A phenylalanine caps a run of oily, leucine-rich side chains on the target, a nicotianamine synthase protein from Anaerobranca. That helical stretch and a neighbouring patch form the site for a 64-residue minibinder built from three helices. All structures and binding effects described here are predicted by computation, and none is measured in a laboratory.

The target sequence is: MDFWDICKTTNFFEKILVKVPLFSILYLLFYKKAVETEWEFAGLLTEDKVLFIGGGAIPYSAIILSNKVKHITVIDNDKKSVNLAKKIINYFRINNITINYENGQYVNPKDYDVIFLPLQAQPKNKILANIKSHCHENTKILMRIPKKAFTKFYTPIKDLAIKNYKEKAVNQLTYNKIIMFYPGDIKNE

The starting binder is: MSEEEIEAALETLKRAADEGDPDAFLAAMEEFGESLDEDEEEEEEDEEEVTPRVARLVLRLVYQ

A model of the two together, with the target as the first chain:
């Protein structure tokens, strides 16, 4: 039985992960390879400043990437998620991750080299509009693309006016692809 | 569990993750959690909680 098939019975697994942060921490070992693939695909540099929009209560990607870049800012518009993420970062004693309670539609995205959009970054069209209006032209934008089974919950890429992008296959629970583009690749309408 | 025992258990988890064997990873994760539950005793005031200790050991493996 595939681990990902087991994860489709997620109510039990989520109860364990949410109530016992330990299992969430252990999951980093499994998640590491996917995040490293994304890092290599994007060509992230040790001097890069990264903005992660919608990091959630367990900012796995930020934790894994923190020793590969200069600084990571993680934002989330759910205060409970922010508070838990700060506690978890303290467990790891990581000092180059900042966790802020902010909305991706209105955050100032200027001065970041990379903006990372996980599946839960919503609403994507408004977040992308903010990026197009305010980011430098060379900012790399990374967006995870949901598996077909999860497109009911996440805006499909066809509804987002992105005209040019590179893509890479990534095998994870809820997504199977990451794309990279620049603010100039975002169309207005 | 001693730190050495924790590290050995974490290496087993890492091996399962690296090999792409999700059934083995899930089983090892559950067994690791059970081992820590068996060690849940009244802790001395000065002892650090096990979860932050495990987090730092996991991070060391992630950063290799």
């Amino acid at each position: 039985m595939d681990f990902w098939d087991i994860c489709k019975t997620t109510n039990f697994f989520e109860k364990i992960l949410v109530k016992v942060p330990l299992f969430s921490i252990l999951y980093l070992l499994f998640y590491k390879k996917a995040v490293e693939t994304e890092w290599e695909f994007a060509g992230l540099l040790t001097e890069d400043k990264v903005l992660f929009i919608g990091g959630g209560a367990i900012p796995y990607s930020a934790i894994i990437l923190s020793n590969k870049v200069k600084h990571i800012t993680v934002i989330d518009n759910d205060k409970k998620s922010v508070n838990l993420a700060k506690k978890i970062i303290n467990y790891f004693r990581i000092n180059n991750i900042t966790i802020n309670y902010e909305n991706g539609q209105y955050v100032n995205p200027k001065d970041y080299d990379v903006i990372f959009l996980p599946l839960q970054a919503q609403p994507k069209n408004k977040i992308l509009a903010n990026i197009k209006s305010h980011c430098h032209e060379n900012t790399k934008i990374l967006m995870r693309i949901p598996k077909k089974a999860f497109t009911k919950f996440y805006t499909p890429i066809k509804d987002l006016a992105i005209k040019n992008y590179k893509e890479k296959a990534v095998n994870q629970l809820t997504y199977n692809k990451i794309i990279m583009f620049y603010p100039g690749d975002i169309k207005n309408e | 569990m001693s730190e050495e025992e924790i590290e050995a258990a974490l290496e087993t988890l890492k091996r399962a993750a690296d090999e792409g064997d999700p059934d083995a990873f899930l089983a090892a994760m559950e067994e690791f959690g059970e081992s820590l539950d068996e060690d849940e005793e009244e802790e001395e005031e000065d002892e650090e909680e096990v979860t932050p200790r495990v987090a730092r050991l996991v991070l060391r493996l992630v950063y290799q």

Every substitution is made in the binder. Each mutant is compared with the reference, meaning the best design so far, which at first is the starting binder.

What happens when A17->F and P22->V are combined? The binder's A17, in helix 1, rests against the target's F30, while its P22, in helix 2, has no lasting contact. The mutant is predicted to bind far worse, and no reliable placement emerges for it. A phenylalanine may be too large for the space beside the target's F30, though losing the proline could also matter.

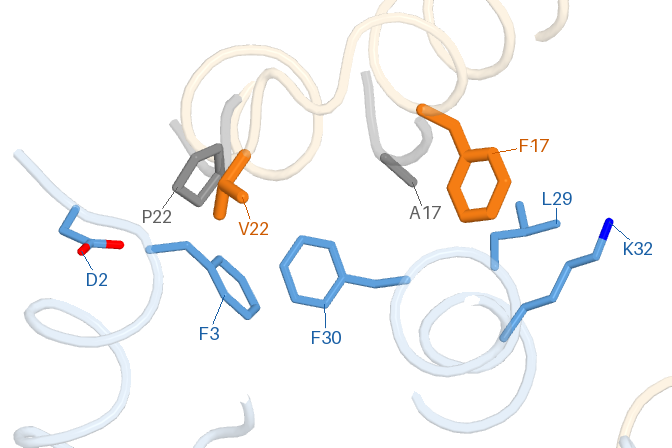
A17->F and P22->V near the target's L29 and F30, with old side chains in gray, new ones in orange and target residues in blue. The close-ups each come from a single predicted structure, whose polar contacts are dashed; the description keeps to bonds found in a majority of the models.

How does M29->H fare? This methionine in the binder's helix 2 lies against the target's F23 and L26. Binding is predicted to be much weaker, and the model cannot settle on a complex. Methionine is flexible and nonpolar, so a rigid, polar ring probably suits these oily neighbours poorly.

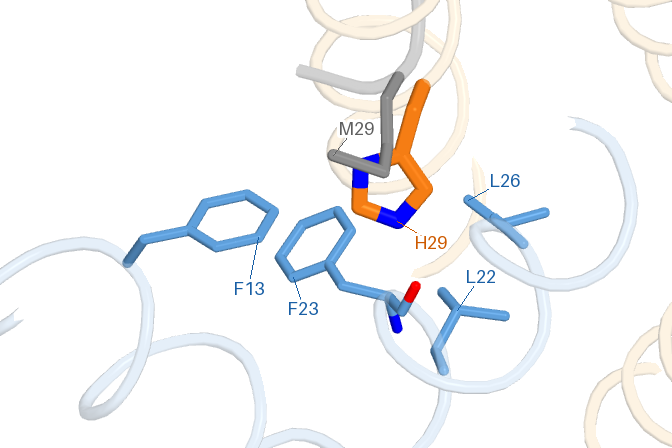
M29->H beside the target's L22, F23 and L26.

What does R56->Q do? The binder's R56, in helix 3, hydrogen-bonds to the backbone of the target's Y91 and leans on its R93, despite their like charges. This mutant is predicted to bind worse. Glutamine only grazes those residues, and the binder's A55 loses touch with the target's F92. Arginine's reach and hydrogen bond seem to outweigh any repulsion.

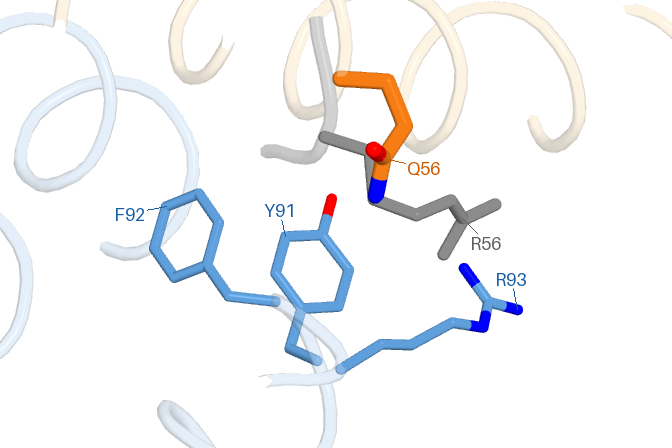
R56->Q with the target's Y91, F92 and R93.

What follows from P52->V with Y63->F, both in helix 3? The binder's P52 sits against the target's Y91. Its Y63 hydrogen-bonds to the target's S66 and I63 backbone, and touches N67. The pair is predicted to bind more weakly. The valine finds no stable partner, and the phenylalanine meets the target's I63 and I64 without hydrogen bonding. Removing the tyrosine hydroxyl is a plausible cost, but so is the lost proline contact.

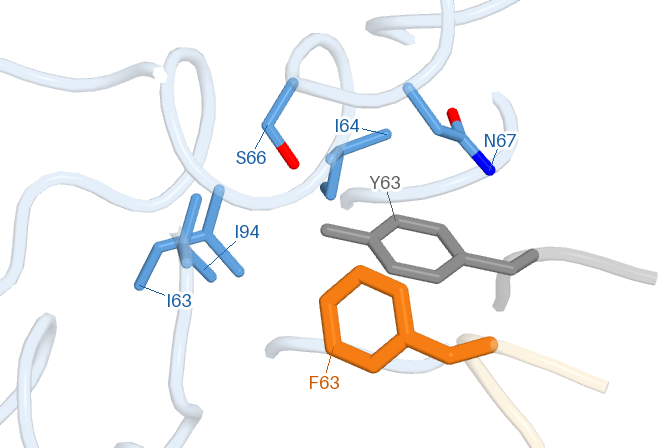
Y63->F among the target's I63, I64, S66 and N67.

How do L36->E and L59->Y affect the complex? The binder's L36, in helix 2, touches the target's L22, and its L59, in helix 3, touches F92. The mutant is predicted to bind far more weakly, with no trustworthy arrangement. A charge beside an oily residue or a bulky ring in a leucine's place could each be responsible.

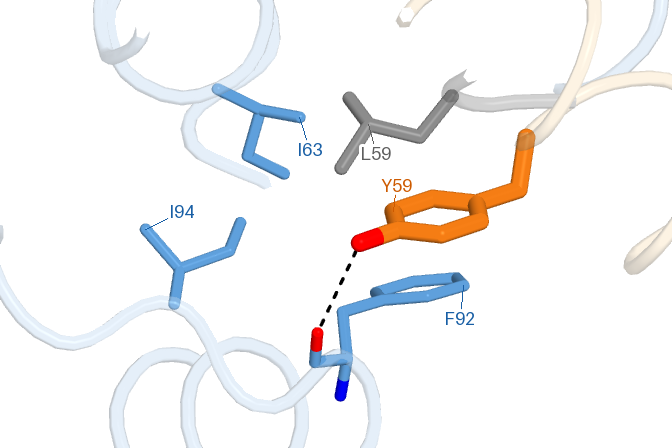
L59->Y near the target's I63, F92 and I94.

What about F25->G together with R56->Y? The binder's F25, in helix 2, spans the target's Y27, L29 and F30, while its R56 engages Y91 and R93. Predicted binding is much worse, and the binder's position becomes uncertain. Glycine removes a broad nonpolar surface and may loosen the helix, but the arginine is lost too, so the blame cannot be divided.

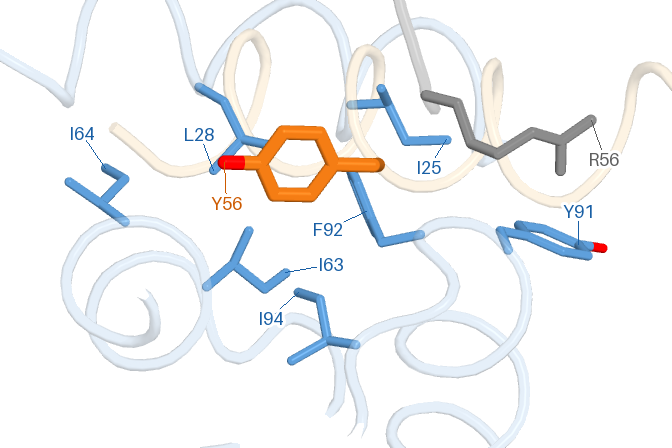
R56->Y near the target's Y91, F92 and I94.

What is the effect of L13->Y plus Y63->W? The binder's L13, in helix 1, contacts the target's L26, and its Y63 is the residue bonded to I63 and S66. This combination is predicted to bind far worse and yields no dependable complex. Both side chains grow, so crowding is possible at either position, and tryptophan also lacks tyrosine's hydroxyl.

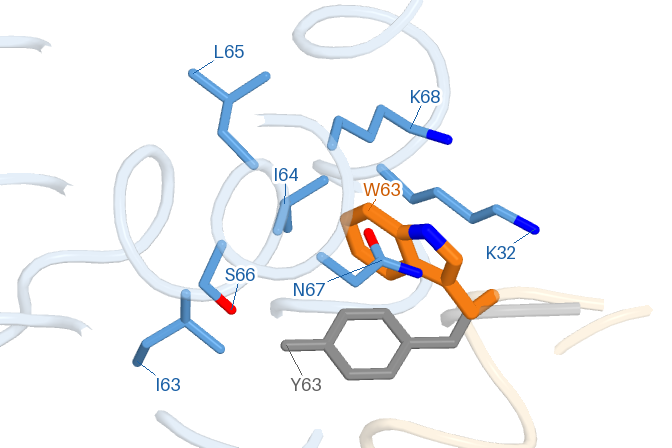
Y63->W beside the target's I63, S66 and N67.

How does the binder respond to L59->G? The leucine, in helix 3, rests on the target's F92. The mutant is predicted to bind more weakly. Glycine hardly reaches F92, and the binder's V62 loses both its contact with the target's L28 and its backbone hydrogen bond to K32. The leucine likely helps seat this end of the helix as well as covering an aromatic ring.

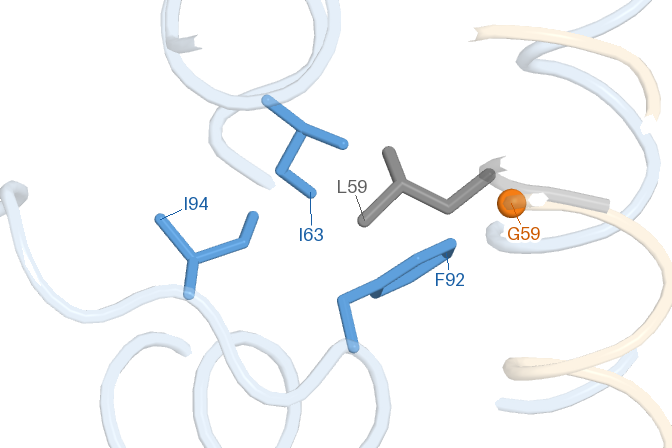
L59->G with the target's I63, F92 and I94.

Where does K14->M lead? The binder's K14, in helix 1, only brushes the target's L29. The result is predicted to bind worse. Methionine does settle against the target's L29 and K32, but the backbone hydrogen bond from the binder's V62 to K32 disappears. The new contact may disturb that lysine and cost more than it brings.

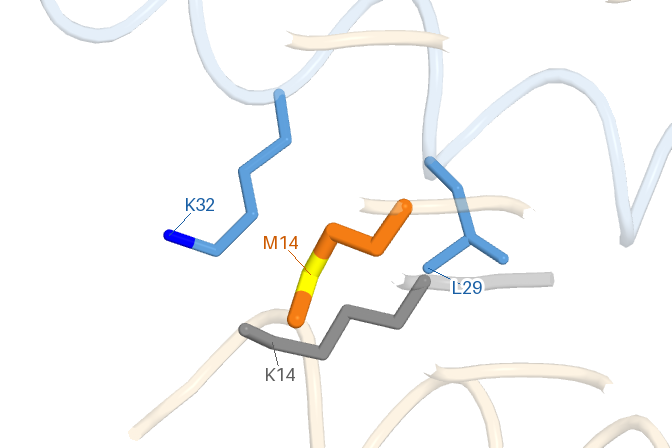
K14->M next to the target's L29 and K32.

What comes of F25->L with R56->P? The binder's F25 covers the target's Y27, L29 and F30, and its R56 bonds to the backbone of Y91. The mutant is predicted to bind far more weakly, without a credible docking position. Proline within helix 3 probably distorts it, and leucine offers less surface than phenylalanine. This pairing cannot show whether the leucine alone would be tolerated.

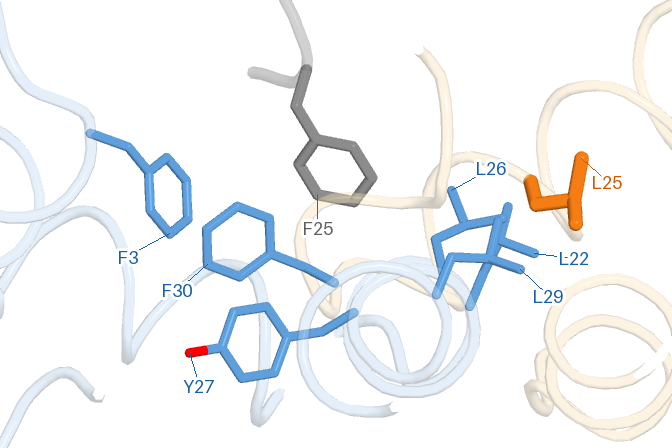
F25->L facing the target's L26, Y27, L29 and F30.

What does F32->L bring? This phenylalanine in the binder's helix 2 lies against the target's L26. The mutant is predicted to bind better and becomes the reference. Leucine keeps the L26 contact. Elsewhere, the binder's L10 reaches the target's L29 and the backbone of its D18 hydrogen-bonds to the target's K33, while its L36 leaves the target's L22. The smaller side chain may let the helices settle differently, bringing helix 1 closer.

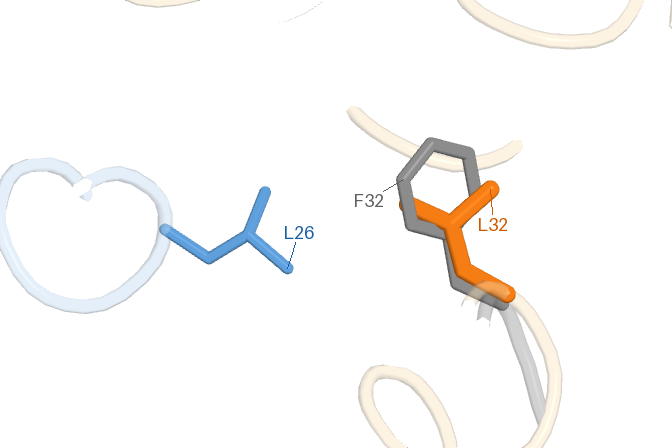
F32->L against the target's L26.

With L32 now in the binder, how does A55->I fare? The alanine, in helix 3, touches the target's I25. Predicted binding is far weaker, and no convincing complex forms. The helix probably sits too close to the target here to accommodate a larger, branched side chain, even a nonpolar one.

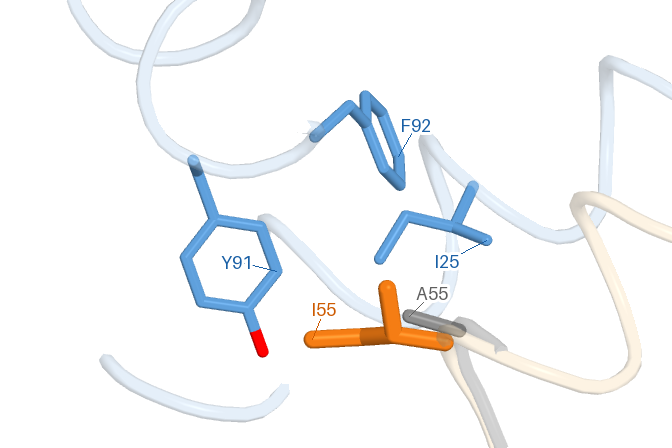
A55->I near the target's I25, Y91 and F92.

What does M29->H do in this reference? The binder's methionine now touches the target's Y27 as well as F23 and L26. The mutant is predicted to bind much worse. Histidine keeps these neighbours and hydrogen-bonds to the F23 backbone. The binder's D23 also gains a salt bridge to the target's K8, while its P22 slips off the target's F30. The added polar bonds apparently fail to repay the cost of placing histidine in an oily patch.

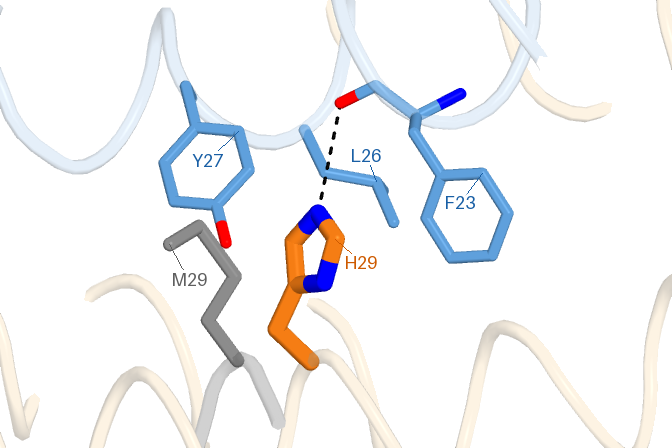
M29->H with the target's F23, L26 and Y27.

How do A17->G and G33->A work out together? The binder's A17, in helix 1, touches the target's F30, and the backbone of its G33, in helix 2, hydrogen-bonds to the target's K19. This mutant is predicted to bind more tightly, so both substitutions join the reference. G17 just skims the target's L29 and F30, A33 meets its F23, and the binder's D18 loses the backbone bond to K33. Alanine may steady helix 2 and add nonpolar contact, while glycine may make room near F30, but neither is tested alone.

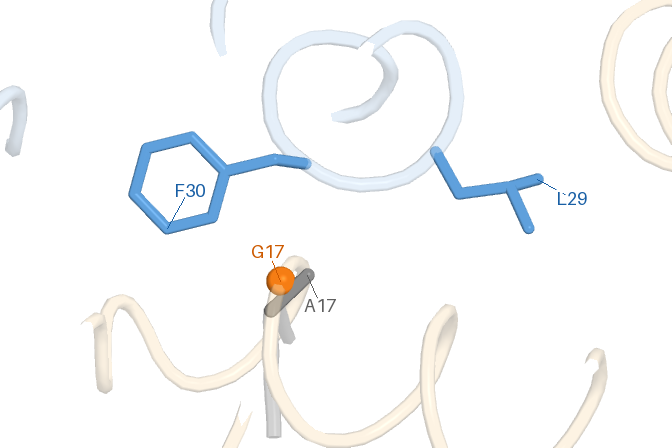
A17->G beside the target's L29 and F30.

What happens with P22->G and V54->T? In the current reference, the binder's P22 lies against the target's F30 and L173, and its V54, in helix 3, against the target's L22. The pair is predicted to bind far worse, leaving the placement unresolved. Glycine removes the proline's ring and rigidity, and threonine puts a hydroxyl by a leucine. Either could undermine the nonpolar fit.

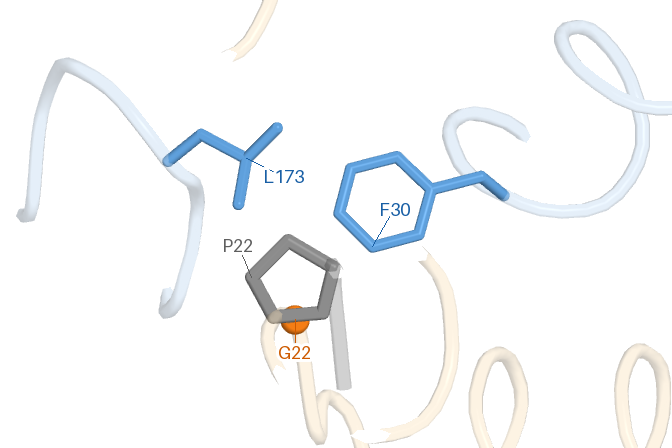
P22->G near the target's F30 and L173.

What results from pairing K14->A with M29->H? The binder's K14 now lies along the target's K32, and its M29 against F23, L26 and Y27. The mutant is predicted to bind much more weakly, and the model finds no firm position for it. Given its earlier results, the histidine could account for this, leaving the alanine's effect unknown.

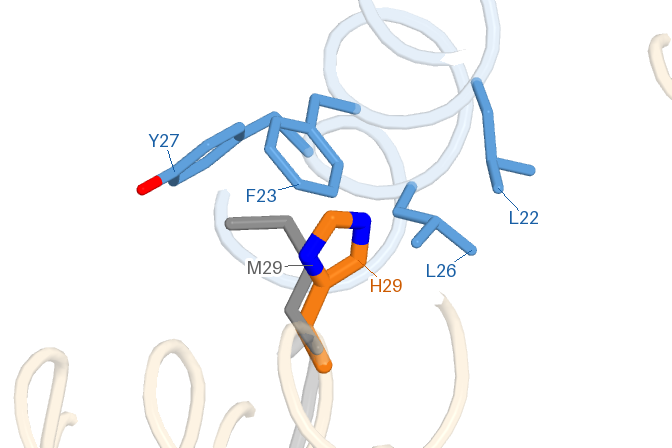
M29->H among the target's L22, F23, L26 and Y27.

And M29->H with Y63->H? The binder's M29 touches the target's F23, L26 and Y27, while its Y63 bonds to I63 and S66 and touches N67. Binding is predicted to be far worse. H29 bonds to the target's F23 backbone and still touches F23 and L26, but not Y27. H63 preserves the tyrosine's interactions and adds a backbone hydrogen bond to N67. Losing methionine is therefore the likelier cause, although H63 is not tested separately.

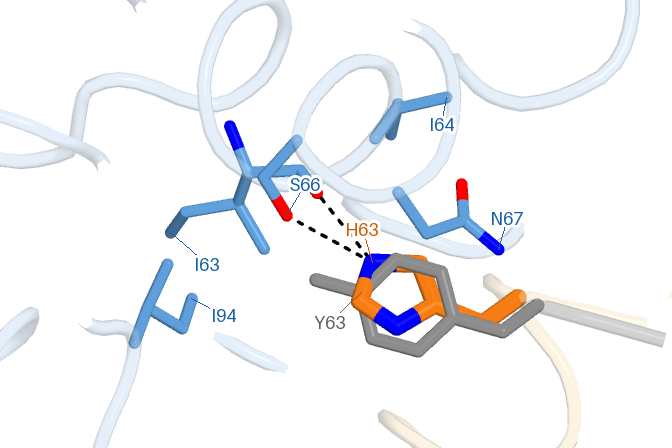
Y63->H with the target's I63, S66 and N67.

How does M29->H behave alone, with G17, L32 and A33 in the binder? The methionine again starts out against the target's F23, L26 and Y27. This mutant is predicted to bind far more weakly and has no reliable bound arrangement. The same result in each reference suggests that the mismatch lies with histidine at this position.

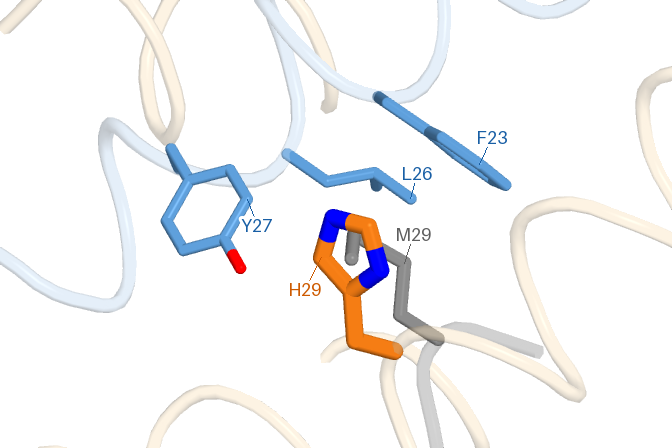
M29->H beside the target's F23, L26 and Y27.

The best design overall carries A17->G, F32->L and G33->A. It is predicted to bind far better than the starting binder, and its interface is modelled with confidence.

Its sequence is: MSEEEIEAALETLKRAGDEGDPDAFLAAMEELAESLDEDEEEEEEDEEEVTPRVARLVLRLVYQ

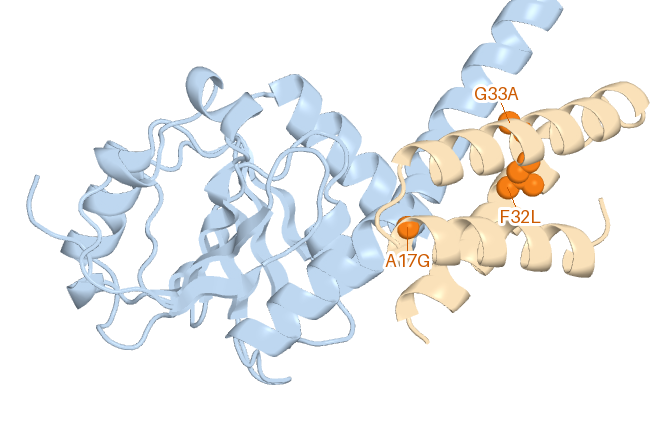
The whole final complex, with the target in pale blue, the binder in pale orange and the side chains that differ from the start as orange spheres.

The predictions favor a closely fitted nonpolar face against the target's stretch from L22 to F30. The binder's L13, F25, M29 and L32 surround the target's L26, with methionine strongly preferred to histidine at position 29 and leucine preferred to phenylalanine at 32. The binder's P22 and F25 cover the target's F30, and its A33 meets F23. Small residues at binder positions 17 and 33 are favored as the glycine and alanine pair.

Along helix 3, the predictions favor a small alanine at 55 against the target's I25 and Y91, and leucine at 59 against its F92. The binder's V54, V58, L61 and V62 continue the nonpolar face. Polar contacts lie at the edges, where the binder's Y63 bonds to the target's I63 backbone and S66, its V62 backbone to K32, and its D37 to K19. Arginine is favored over glutamine at binder position 56, although it makes no steady contact in the final model.

The changes to avoid, by these predictions, are histidine at binder position 29, extra bulk at 55, stripping the side chain from 59 and methionine at 14. An added contact or hydrogen bond is not enough to make a design better, and it has to be weighed against what shifts elsewhere in the interface.